# Tuning an antibody Fv against an archaeal VapC9 protein

The target is VapC9, a PIN-like domain-containing protein from Archaea, and the sequence here may cover just one domain. The site is a mostly helical surface formed by two stretches of the chain, each including a short loop. The binder is an antibody Fv.

Target sequence: MGPSRADPMVSVLVDACGWVSLIDAGLNLDISLNEVVGMADLKITAGVKGELDALSETRGGLLLDLLYSRSEVIDSEHGHTDDALLALATQNRWPVLTVDRVLKKRLVESGCSYIEVTSGPSLRMVEA

Starting Fv: VH: EVQLLESGGDLIQPGGSLRLSCAASGVTSDVQISSWVRQAPGKGLEWVSIIPPFPNPLYADSVKGRFTISRDNSKNTLYLQMHSLRAEDTAVYYCARLDARDDAFVWGKGTTVTVSS VL: DIVMTQSPSFLSASVGDRVTITCRASQGIYKNLAWYQQKPGKAPKLLIQAASTLQSGVPSRFSGSGSGTEFTLTISSLQPEDFATYYCQQERNFSLTFGQGTKVEIK

The two are predicted to dock like this:
């Protein structure tokens, strides 16, 4: 029995505002993430999933279904969504896809990287 | 404004094969989700297939194993390859492309497939 | 698959009537529902998306409501150009299923 090899993957935490900004910019999820991190393994917290589910009441659900089919839902003990994302990013050294200015500042202060949507449109990694 | 135009509909015998094309113009972003919908004469609308950006397209049970959806991003064209055609596949076939900013599908004008002896 | 059931399948009405068409989903779909109008020999025309959002160029006599499993399309005062077949479609998941249609005919 020979060993199995998989390409290295970068885990990325997805904030609700990051996902919305990516879609509103017209970016392709797989193409744009590959340009900044290579193969990506997407993770969302239960809190972020709740925020995205609420958005489906005013937006179509197909793009959310796409995200959910590509993502692992991760539980967090934190009630506040930003606190959960920061804790997970800090513990695991995972970048966070977000456009939230306050969260970006907290991530940098904690030595964590983030991915943002630029006006190009494109994604940009901001490393700690 | 995105506009979609289907082609390739024809009269064909049962068991035959046919490939439909859907050309997109006015495209301003990468395609993420595209679909085929059909309508048999005098009948309602029936979803046929969908292709999202990741590798697993989906099919209605009535066409699974016989139809293949694909796309060529360099030509902004969606395809439906149909094999083992049956009389019940007779329909107008529409392509549709999700406009993420409007959260709504844009539809083509349709192309007619007739499967008859 | 999410099954979409329209009621009624057939409706006879006069110009000026208030018309109500309902659509029921076999499971919750939030507001991920579209309404289409189709006239004979024409492609379907999108009227309403996300259960209640009226598309550009659609007359204000059309409205949509509902969430979860129960949805309604209303025409407040039926006009001659509104005699058509109406379809709901769920957009909650990739199988994009349609209701069977409601044909609105002149009385």
């Amino acid at each position: 029995m020979g060993p199995s090899r998989a390409d290295p993957m970068v885990s990325v935490l997805v904030d609700a505002c990051g996902w919305v900004s990516l879609i509103d910019a017209g970016l392709n999820l797989d193409i744009s993430l590959n340009e900044v991190v290579g193969m990506a393994d997407l993770k969302i917290t239960a809190g972020v999933k709740g925020e995205l589910d609420a958005l489906s009441e005013t937006r179509g659900g197909l793009l959310l279904d796409l995200l959910y089919s590509r993502s692992e839902v991760i539980d967090s003990e934190h009630g506040h969504t930003d606190d959960a994302l920061l804790a997970l990013a800090t513990q695991n050294r995972w970048p966070v896809l977000t456009v939230d200015r306050v969260l970006k500042k907290r991530l940098v202060e904690s030595g964590c990287s983030y991915i943002e949507v630029t006006s190009g449109p494109s994604l940009r990694m901001v490393e700690a | 404004e995105v506009q979609l135009l289907e082609s390739g509909g024809d009269l064909i015998q049962p068991g035959g094969s046919l490939r439909l094309s859907c050309a997109a113009s006015g495209v301003t972003s990468d395609v993420q989700i595209s679909s085929w919908v059909r309508q048999a004469p005098g009948k309602g609308l029936e979803w046929v297939s969908i292709i999202p950006p990741f590798p697993n397209p989906l099919y209605a049970d009535s066409v699974k194993g016989r139809f293949t959806i694909s796309r060529d991003n360099s030509k902004n064209t969606l395809y439906l390859q149909m094999h083992s055609l049956r009389a019940e596949d007779t329909a107008v076939y529409y392509c549709a492309r999700l406009d993420a900013r409007d959260d709504a599908f844009v539809w083509g004008k349709g192309t007619t497939v007739t499967v008859s002896s | 698959d999410i099954v979409m059931t329209q009621s009624p399948s057939f409706l006879s009405a006069s110009v000026g009537d208030r018309v109500t068409i309902t659509c029921r989903a076999s499971q919750g779909i939030y507001k991920n529902l579209a309404w289409y109008q189709q006239k004979p020999g024409k492609a379907p025309k999108l009227l309403i998306q996300a259960a209640s959002t009226l598309q550009s160029g659609v007359p204000s006599r059309f409205s949509g409501s509902g969430s979860g499993t129960e949805f309604t399309l209303t025409i407040s005062s039926l006009q001659p150009e509104d005699f058509a077949t109406y379809y709901c479609q769920q957009e909650r998941n990739f199988s994009l299923t349609f209701g069977q249609g409601t044909k609105v005919e002149i009385k």

All structures and binding changes below come from computation, and none has been observed in an experiment. Numbering runs sequentially along each chain, rather than following an antibody scheme.

In the starting model, target L62, L63 and L66 form a hydrophobic patch covered by both antibody chains. The heavy chain also reaches target residues 24 to 28, and heavy-chain D103 forms a salt bridge with target R59. CDR-L1 lies against target S56 and E57. Each variant is built on the running best and compared with it.

## 1. CDR-H1 and CDR-H2

Heavy-chain V31->T + P53->T reduces predicted binding. The variant cannot be placed reliably on the target, so its contacts are unknown.

Beforehand, heavy-chain V31 only grazes target N28, while heavy-chain P53 rests against target L66. Threonine at 53 would put a hydroxyl beside that leucine and remove proline's restraint on the loop. That is a plausible cost, but the two mutations cannot be separated. The starting design remains the running best.

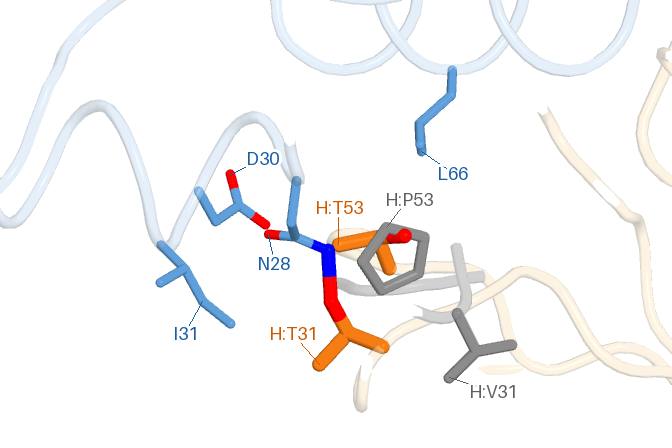
Heavy-chain P53->T + V31->T near target N28 and L66, with old side chains in gray, new ones in orange and target residues in blue. In every panel, a dashed line is a polar contact in that particular model; some don't hold up in repeat predictions, and the text doesn't count them.

## 2. All three heavy-chain loops

Heavy-chain V31->N + F54->W + A100->L + D103->E improves predicted binding.

In CDR-H2, F54 lies against target R70. Tryptophan keeps that contact, extends to target W19, L29 and L66, and hydrogen bonds to target S69 and the L66 backbone. Its larger ring, with an NH donor, suits a hydrophobic surface with polar edges. Heavy-chain N31 adds a hydrogen bond to the target L27 backbone, which a valine side chain cannot make. Heavy-chain L100 settles against target I23 and L66, where alanine offered little contact.

There are losses too, notably at heavy-chain 103, where glutamate gives up the salt bridge to target R59 and only brushes T58. The gains apparently outweigh this, and all four mutations carry forward.

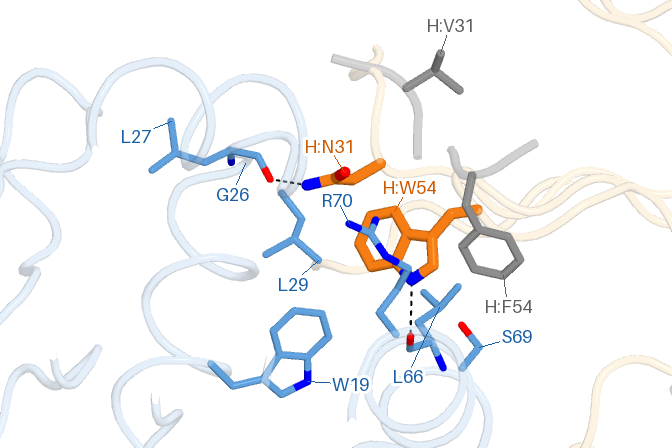
Heavy-chain F54->W + V31->N with target W19, L27, L29, L66, S69 and R70.

## 3. CDR-H3 and CDR-L1

The modelled interface improves with heavy-chain A104->I + light-chain N32->D.

The mutated residues' own contacts do not explain why. Heavy-chain 104 has no consistent target contact in either form, and light-chain D32, like the asparagine, touches target G60 and hydrogen bonds to the G61 backbone. The visible change is at heavy-chain E103, which gains a salt bridge to target R59 and a hydrogen bond to the G60 backbone. One or both mutations may help position CDR-H3. Both are kept.

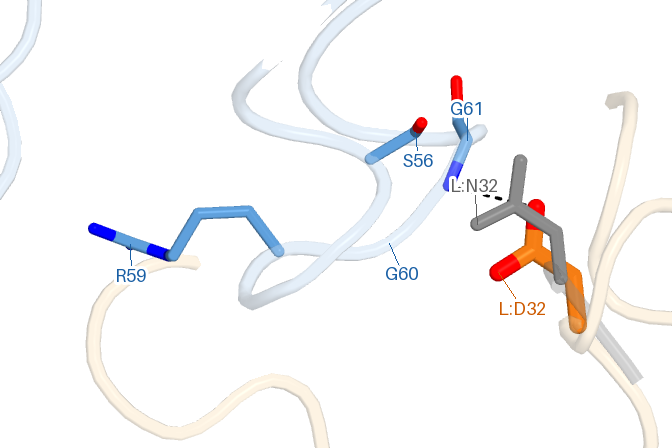
Light-chain N32->D beside target S56, R59, G60 and G61.

## 4. CDR-H3 and CDR-L3

Heavy-chain E103->D + light-chain N93->T + L96->W is strongly disfavored by the calculation, which finds no dependable binding geometry.

In the running best, heavy-chain E103 engages target R59, G60 and L63. Aspartate is shorter, although it does reach R59 in the starting design. Light-chain N93 is peripheral, whereas light-chain L96 sits against target L62, where tryptophan could be too bulky. The cause stays unresolved, and none of the three is retained.

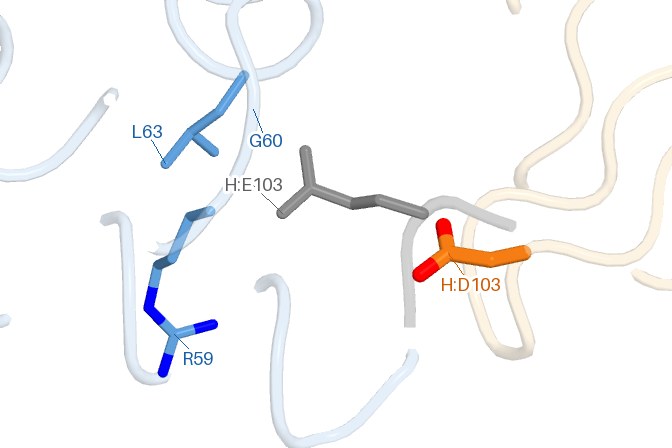
Heavy-chain E103->D with target R59, G60 and L63.

## 5. CDR-H3 and CDR-L3

With heavy-chain L98->Y + light-chain E91->Q, predicted binding is essentially unchanged.

Heavy-chain Y98 makes firmer contact with target L62 than the leucine does. Light-chain Q91 drops a negative charge but, like the glutamate, only skims target G61 and L62. The extra contact brings no clear net benefit here, so the running best stays as it is.

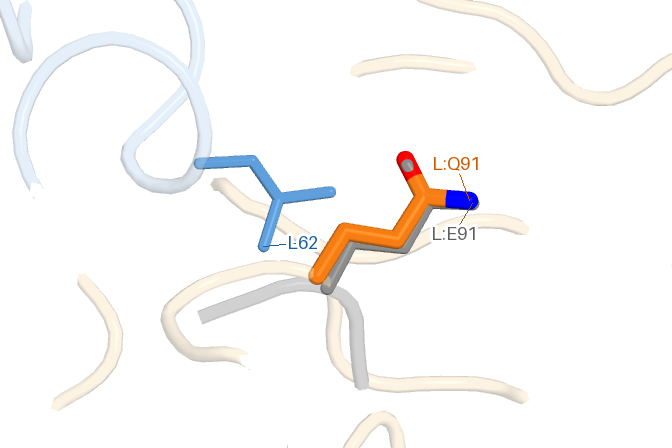
Light-chain E91->Q next to target L62.

## 6. CDR-H1 and CDR-L3

Predicted affinity is much lower for heavy-chain N31->F + I33->D + light-chain E91->L + F94->Y, and no trustworthy complex emerges.

Heavy-chain I33 had covered target L62 and L66, and burying an aspartate against leucines is usually costly. Phenylalanine at heavy-chain 31 cannot supply the side-chain hydrogen bond to target L27. Light-chain F94 had lain against target L62, D65 and L66, where an added hydroxyl may not fit, while light-chain E91 had been marginal. These are inferences from the earlier structure, and the variant is dropped.

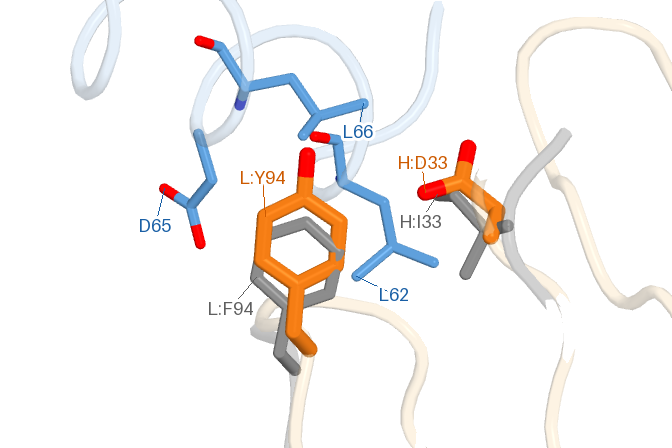
Light-chain F94->Y + heavy-chain I33->D, overlaid on the earlier design's pose, with target L62, D65 and L66.

## 7. CDR-H2, CDR-H3 and CDR-L3

Heavy-chain P55->V + L98->Y + light-chain E91->Q raises predicted affinity.

Variant 5 provides a useful control: the last two mutations are neutral without P55->V, so valine makes the difference, at least in their company. Heavy-chain P55 has no lasting contact in the running best, but V55 lies against target L66, S69 and R70. Replacing proline may also let the loop adjust, since heavy-chain W54 trades target R70 and its L66 backbone bond for contact with I23 and a hydrogen bond to N28.

Heavy-chain Y98 and light-chain Q91 both touch target L62. All three mutations join the running best.

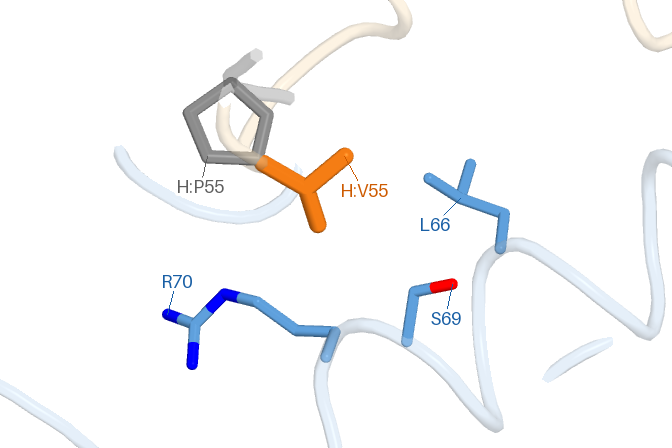
Heavy-chain P55->V with target L66, S69 and R70.

## 8. CDR-H1, CDR-H3 and CDR-L3

The modelled interface deteriorates sharply with heavy-chain N31->S + E103->D + light-chain R92->K + F94->L.

These look conservative, but each shortens or shrinks a side chain that is in use. Heavy-chain S31 loses the bond to the target L27 backbone, and heavy-chain D103 lets go of target R59 and G60. Light-chain R92 had a salt bridge with target D53 and a hydrogen bond to S56, and lysine keeps neither despite its matching charge. Light-chain L94 still contacts target D65 and L66 but loses L62.

Reach and shape seem to matter as well as charge, though no single loss can be blamed. Nothing carries forward.

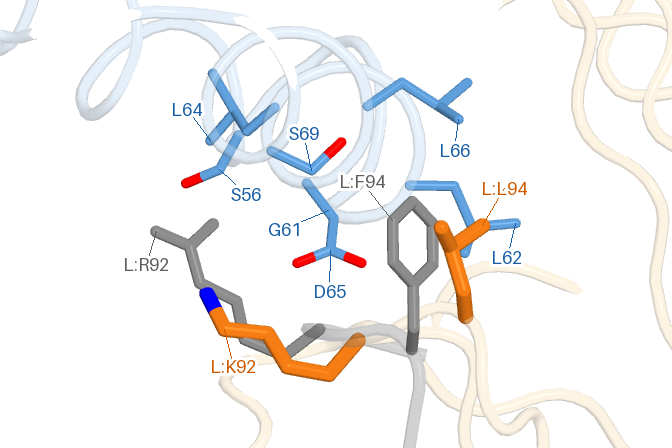
Light-chain F94->L + R92->K with target S56, G61, L62, D65 and L66.

## 9. CDR-H1, CDR-L1 and CDR-L3

Heavy-chain N31->D + light-chain Y30->K + N93->V + L96->Q is expected to hurt binding badly. Its placement on the target is too uncertain to interpret.

Aspartate lacks the amide NH2 that heavy-chain N31 may use to bond to the target L27 backbone. Light-chain Y30 gives up the ring lying against target S56, and light-chain Q96 brings a polar group to the position facing target L62. Light-chain N93 had little contact to lose. The running best is unchanged.

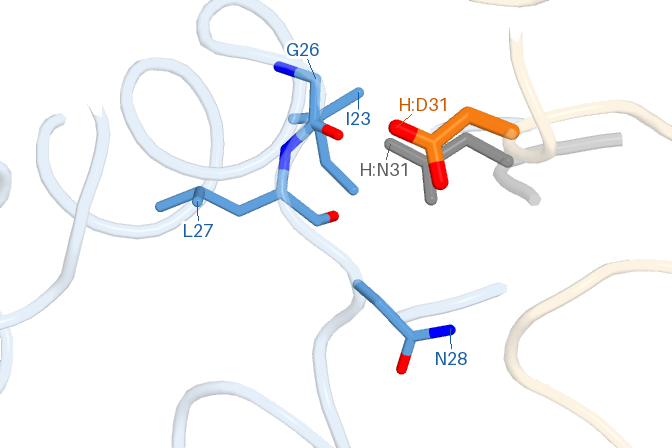
Heavy-chain N31->D, overlaid on the earlier design's pose, near target I23, G26, L27 and N28.

## 10. CDR-H1, CDR-H3 and CDR-L3

For heavy-chain D30->L + N31->V + Y98->I + light-chain R92->V, predicted binding is greatly reduced, and the calculation settles on no credible arrangement.

Heavy-chain D30 and N31 had hydrogen bonded to target N28 and the L27 backbone, respectively, and light-chain R92 had engaged target D53 and S56. Aliphatic side chains cannot reproduce those bonds, which probably contributes to the drop. Isoleucine also replaces the heavy-chain Y98 ring against target L62. The set is discarded.

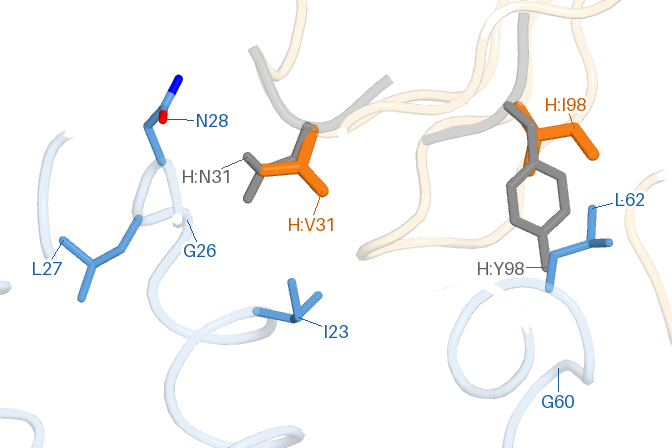
Heavy-chain N31->V + Y98->I, overlaid on the earlier design's pose, with target L27, N28 and L62.

## 11. CDR-H3 and CDR-L1

Heavy-chain L100->F + light-chain Y30->H lowers predicted affinity.

Locally, both look attractive. Heavy-chain F100 keeps leucine's contacts with target I23, R59 and L66 and adds L62 and L63, while light-chain H30 gains a hydrogen bond to target S56. Elsewhere, however, heavy-chain W54 loses its bond to target N28, heavy-chain R101 leaves target D24, and light-chain R92 loses its bond to target S56. The ring may displace its neighbors, or the histidine may compete for the serine. Neither mutation is kept.

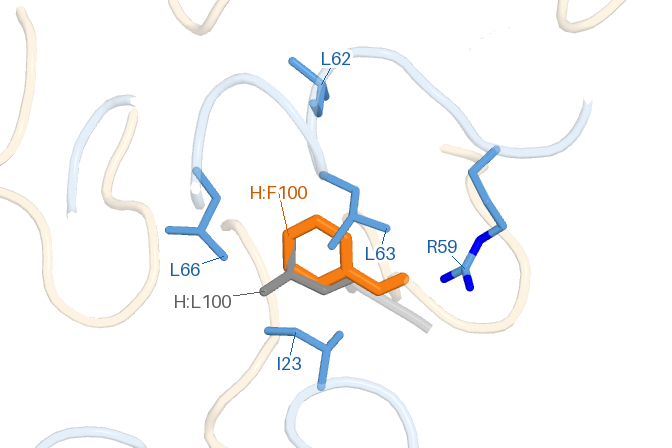
Heavy-chain L100->F among target I23, R59, L62, L63 and L66.

## 12. CDR-H3 and CDR-L3

The calculation heavily disfavors heavy-chain E103->N + light-chain R92->Y.

Heavy-chain N103 still touches target R59, but the salt bridge and the G60 backbone bond are gone. Light-chain Y92 loses target D53 and S56, making only faint contact around G61, L62 and D65. Heavy-chain W54 also loses its bond to target N28. As in variant 8, both salt bridges vanish together, suggesting that they matter without showing which matters more. The running best stands.

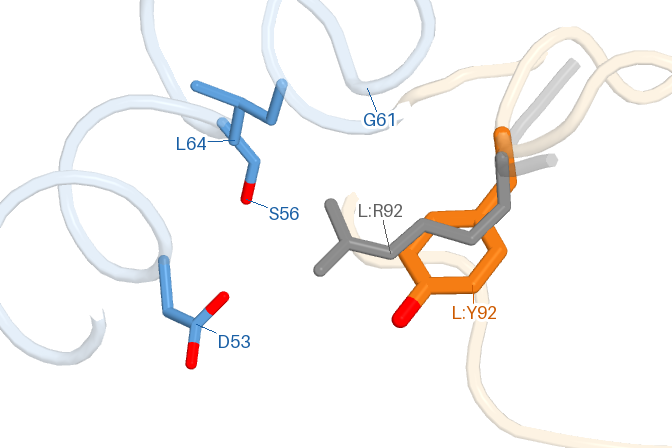
Light-chain R92->Y with target D53, S56, G61 and L64.

## 13. CDR-H1 and CDR-H2

Heavy-chain S34->L + L58->Y is expected to help binding.

Heavy-chain L58 has no regular contact with the target, whereas the longer tyrosine hydrogen bonds to target S69 at the edge of the hydrophobic patch. Heavy-chain 34 stays out of the interface as either serine or leucine, so any effect there is presumably indirect. The new bond is the more visible explanation, but it is not tested alone. Both mutations are adopted.

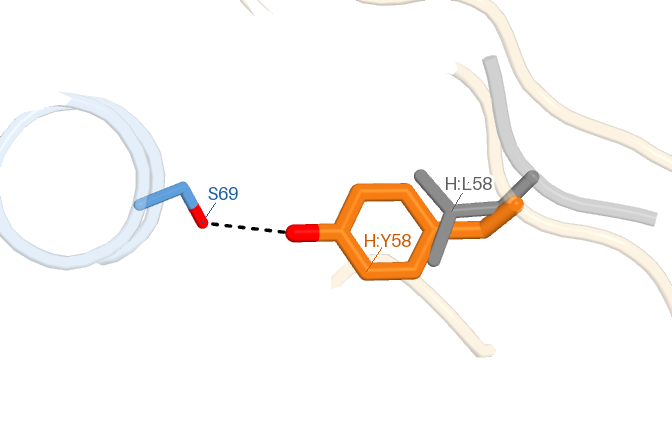
Heavy-chain L58->Y beside target S69.

## 14. CDR-H3 and CDR-L1

Predicted binding falls steeply with heavy-chain L100->V + light-chain K31->S.

Heavy-chain V100 keeps target I23 but loses L66 and the backbone bond to R59. Light-chain K31 had lain along target E57 and bonded to its backbone, and serine does neither. Heavy-chain W54 and V55 also lose their links to target N28 and L66, respectively. Together with variant 11, this hints that leucine is a good size for heavy-chain 100, although both comparisons include a second mutation. This pair is left behind.

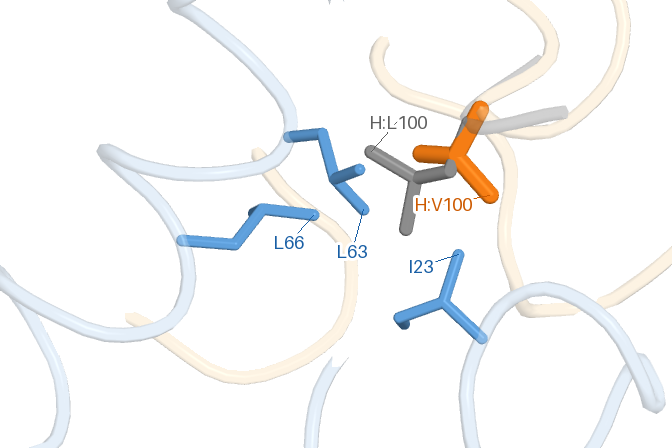
Heavy-chain L100->V with target I23, L63 and L66.

## 15. CDR-H1, CDR-L1 and CDR-L3

Heavy-chain N31->Q + light-chain Y30->V + F94->Y + L96->W leaves predicted affinity far lower, with no convincing docked structure.

Heavy-chain N31 now bonds to the backbone of target G26 and L27, and glutamine could overshoot. Valine cannot make light-chain Y30's hydrogen bond to target D53. Enlarging light-chain F94 and L96 may crowd target L62, consistent with variants 4 and 6, though neither change is isolated. None is carried forward.

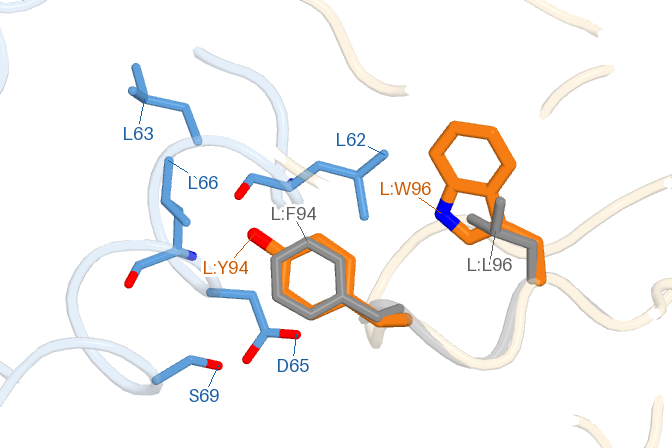
Light-chain F94->Y + L96->W, overlaid on the earlier design's pose, with target L62, L63, D65 and L66.

## The resulting design

The overall best is variant 13, with far better predicted binding than the start and a confidently modelled interface. It carries heavy-chain V31->N + S34->L + F54->W + P55->V + L58->Y + L98->Y + A100->L + D103->E + A104->I, together with light-chain N32->D + E91->Q.

Final Fv: VH: EVQLLESGGDLIQPGGSLRLSCAASGVTSDNQILSWVRQAPGKGLEWVSIIPPWVNPYYADSVKGRFTISRDNSKNTLYLQMHSLRAEDTAVYYCARYDLRDEIFVWGKGTTVTVSS VL: DIVMTQSPSFLSASVGDRVTITCRASQGIYKDLAWYQQKPGKAPKLLIQAASTLQSGVPSRFSGSGSGTEFTLTISSLQPEDFATYYCQQQRNFSLTFGQGTKVEIK

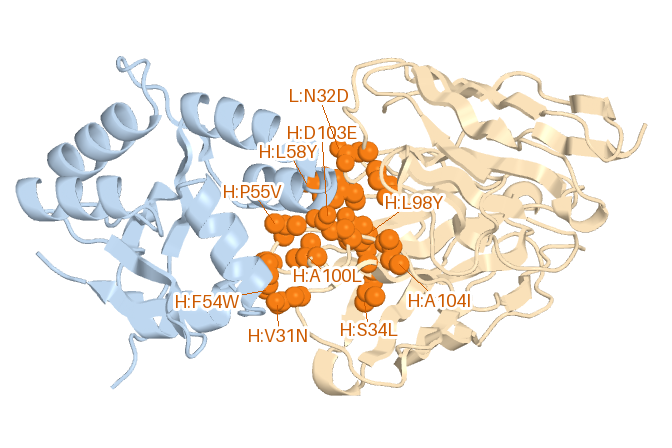
The whole final complex, with the target in pale blue, the binder in pale orange and side chains that differ from the start as orange spheres.

## What this target wants from a binder

The predictions favor a close-fitting hydrophobic cover over target I23, L62 and L66. Heavy-chain I33, Y98 and F105 and light-chain F94 and L96 surround L62, while heavy-chain P53, V55 and L100 meet L66. A large aromatic, heavy-chain W54, extends the cover to target W19, I23 and L29. The small hydrophobic V55 has the most direct support, since most other mutations are tested only in groups.

Around this core, the predictions favor polar side chains with suitable reach. Heavy-chain E103 pairs with target R59, and light-chain R92 with target D53. Heavy-chain N31 and light-chain K31 and D32 bond to the target backbone, while heavy-chain Y58 and light-chain Y30 bond to target S69 and D53, respectively.

The calculations argue against combinations that strip or shorten those polar side chains, put polar groups against the leucine patch, add bulk at light-chain 94 and 96, or resize heavy-chain L100. A new local contact is not enough to raise predicted affinity if neighboring bonds are lost along with it.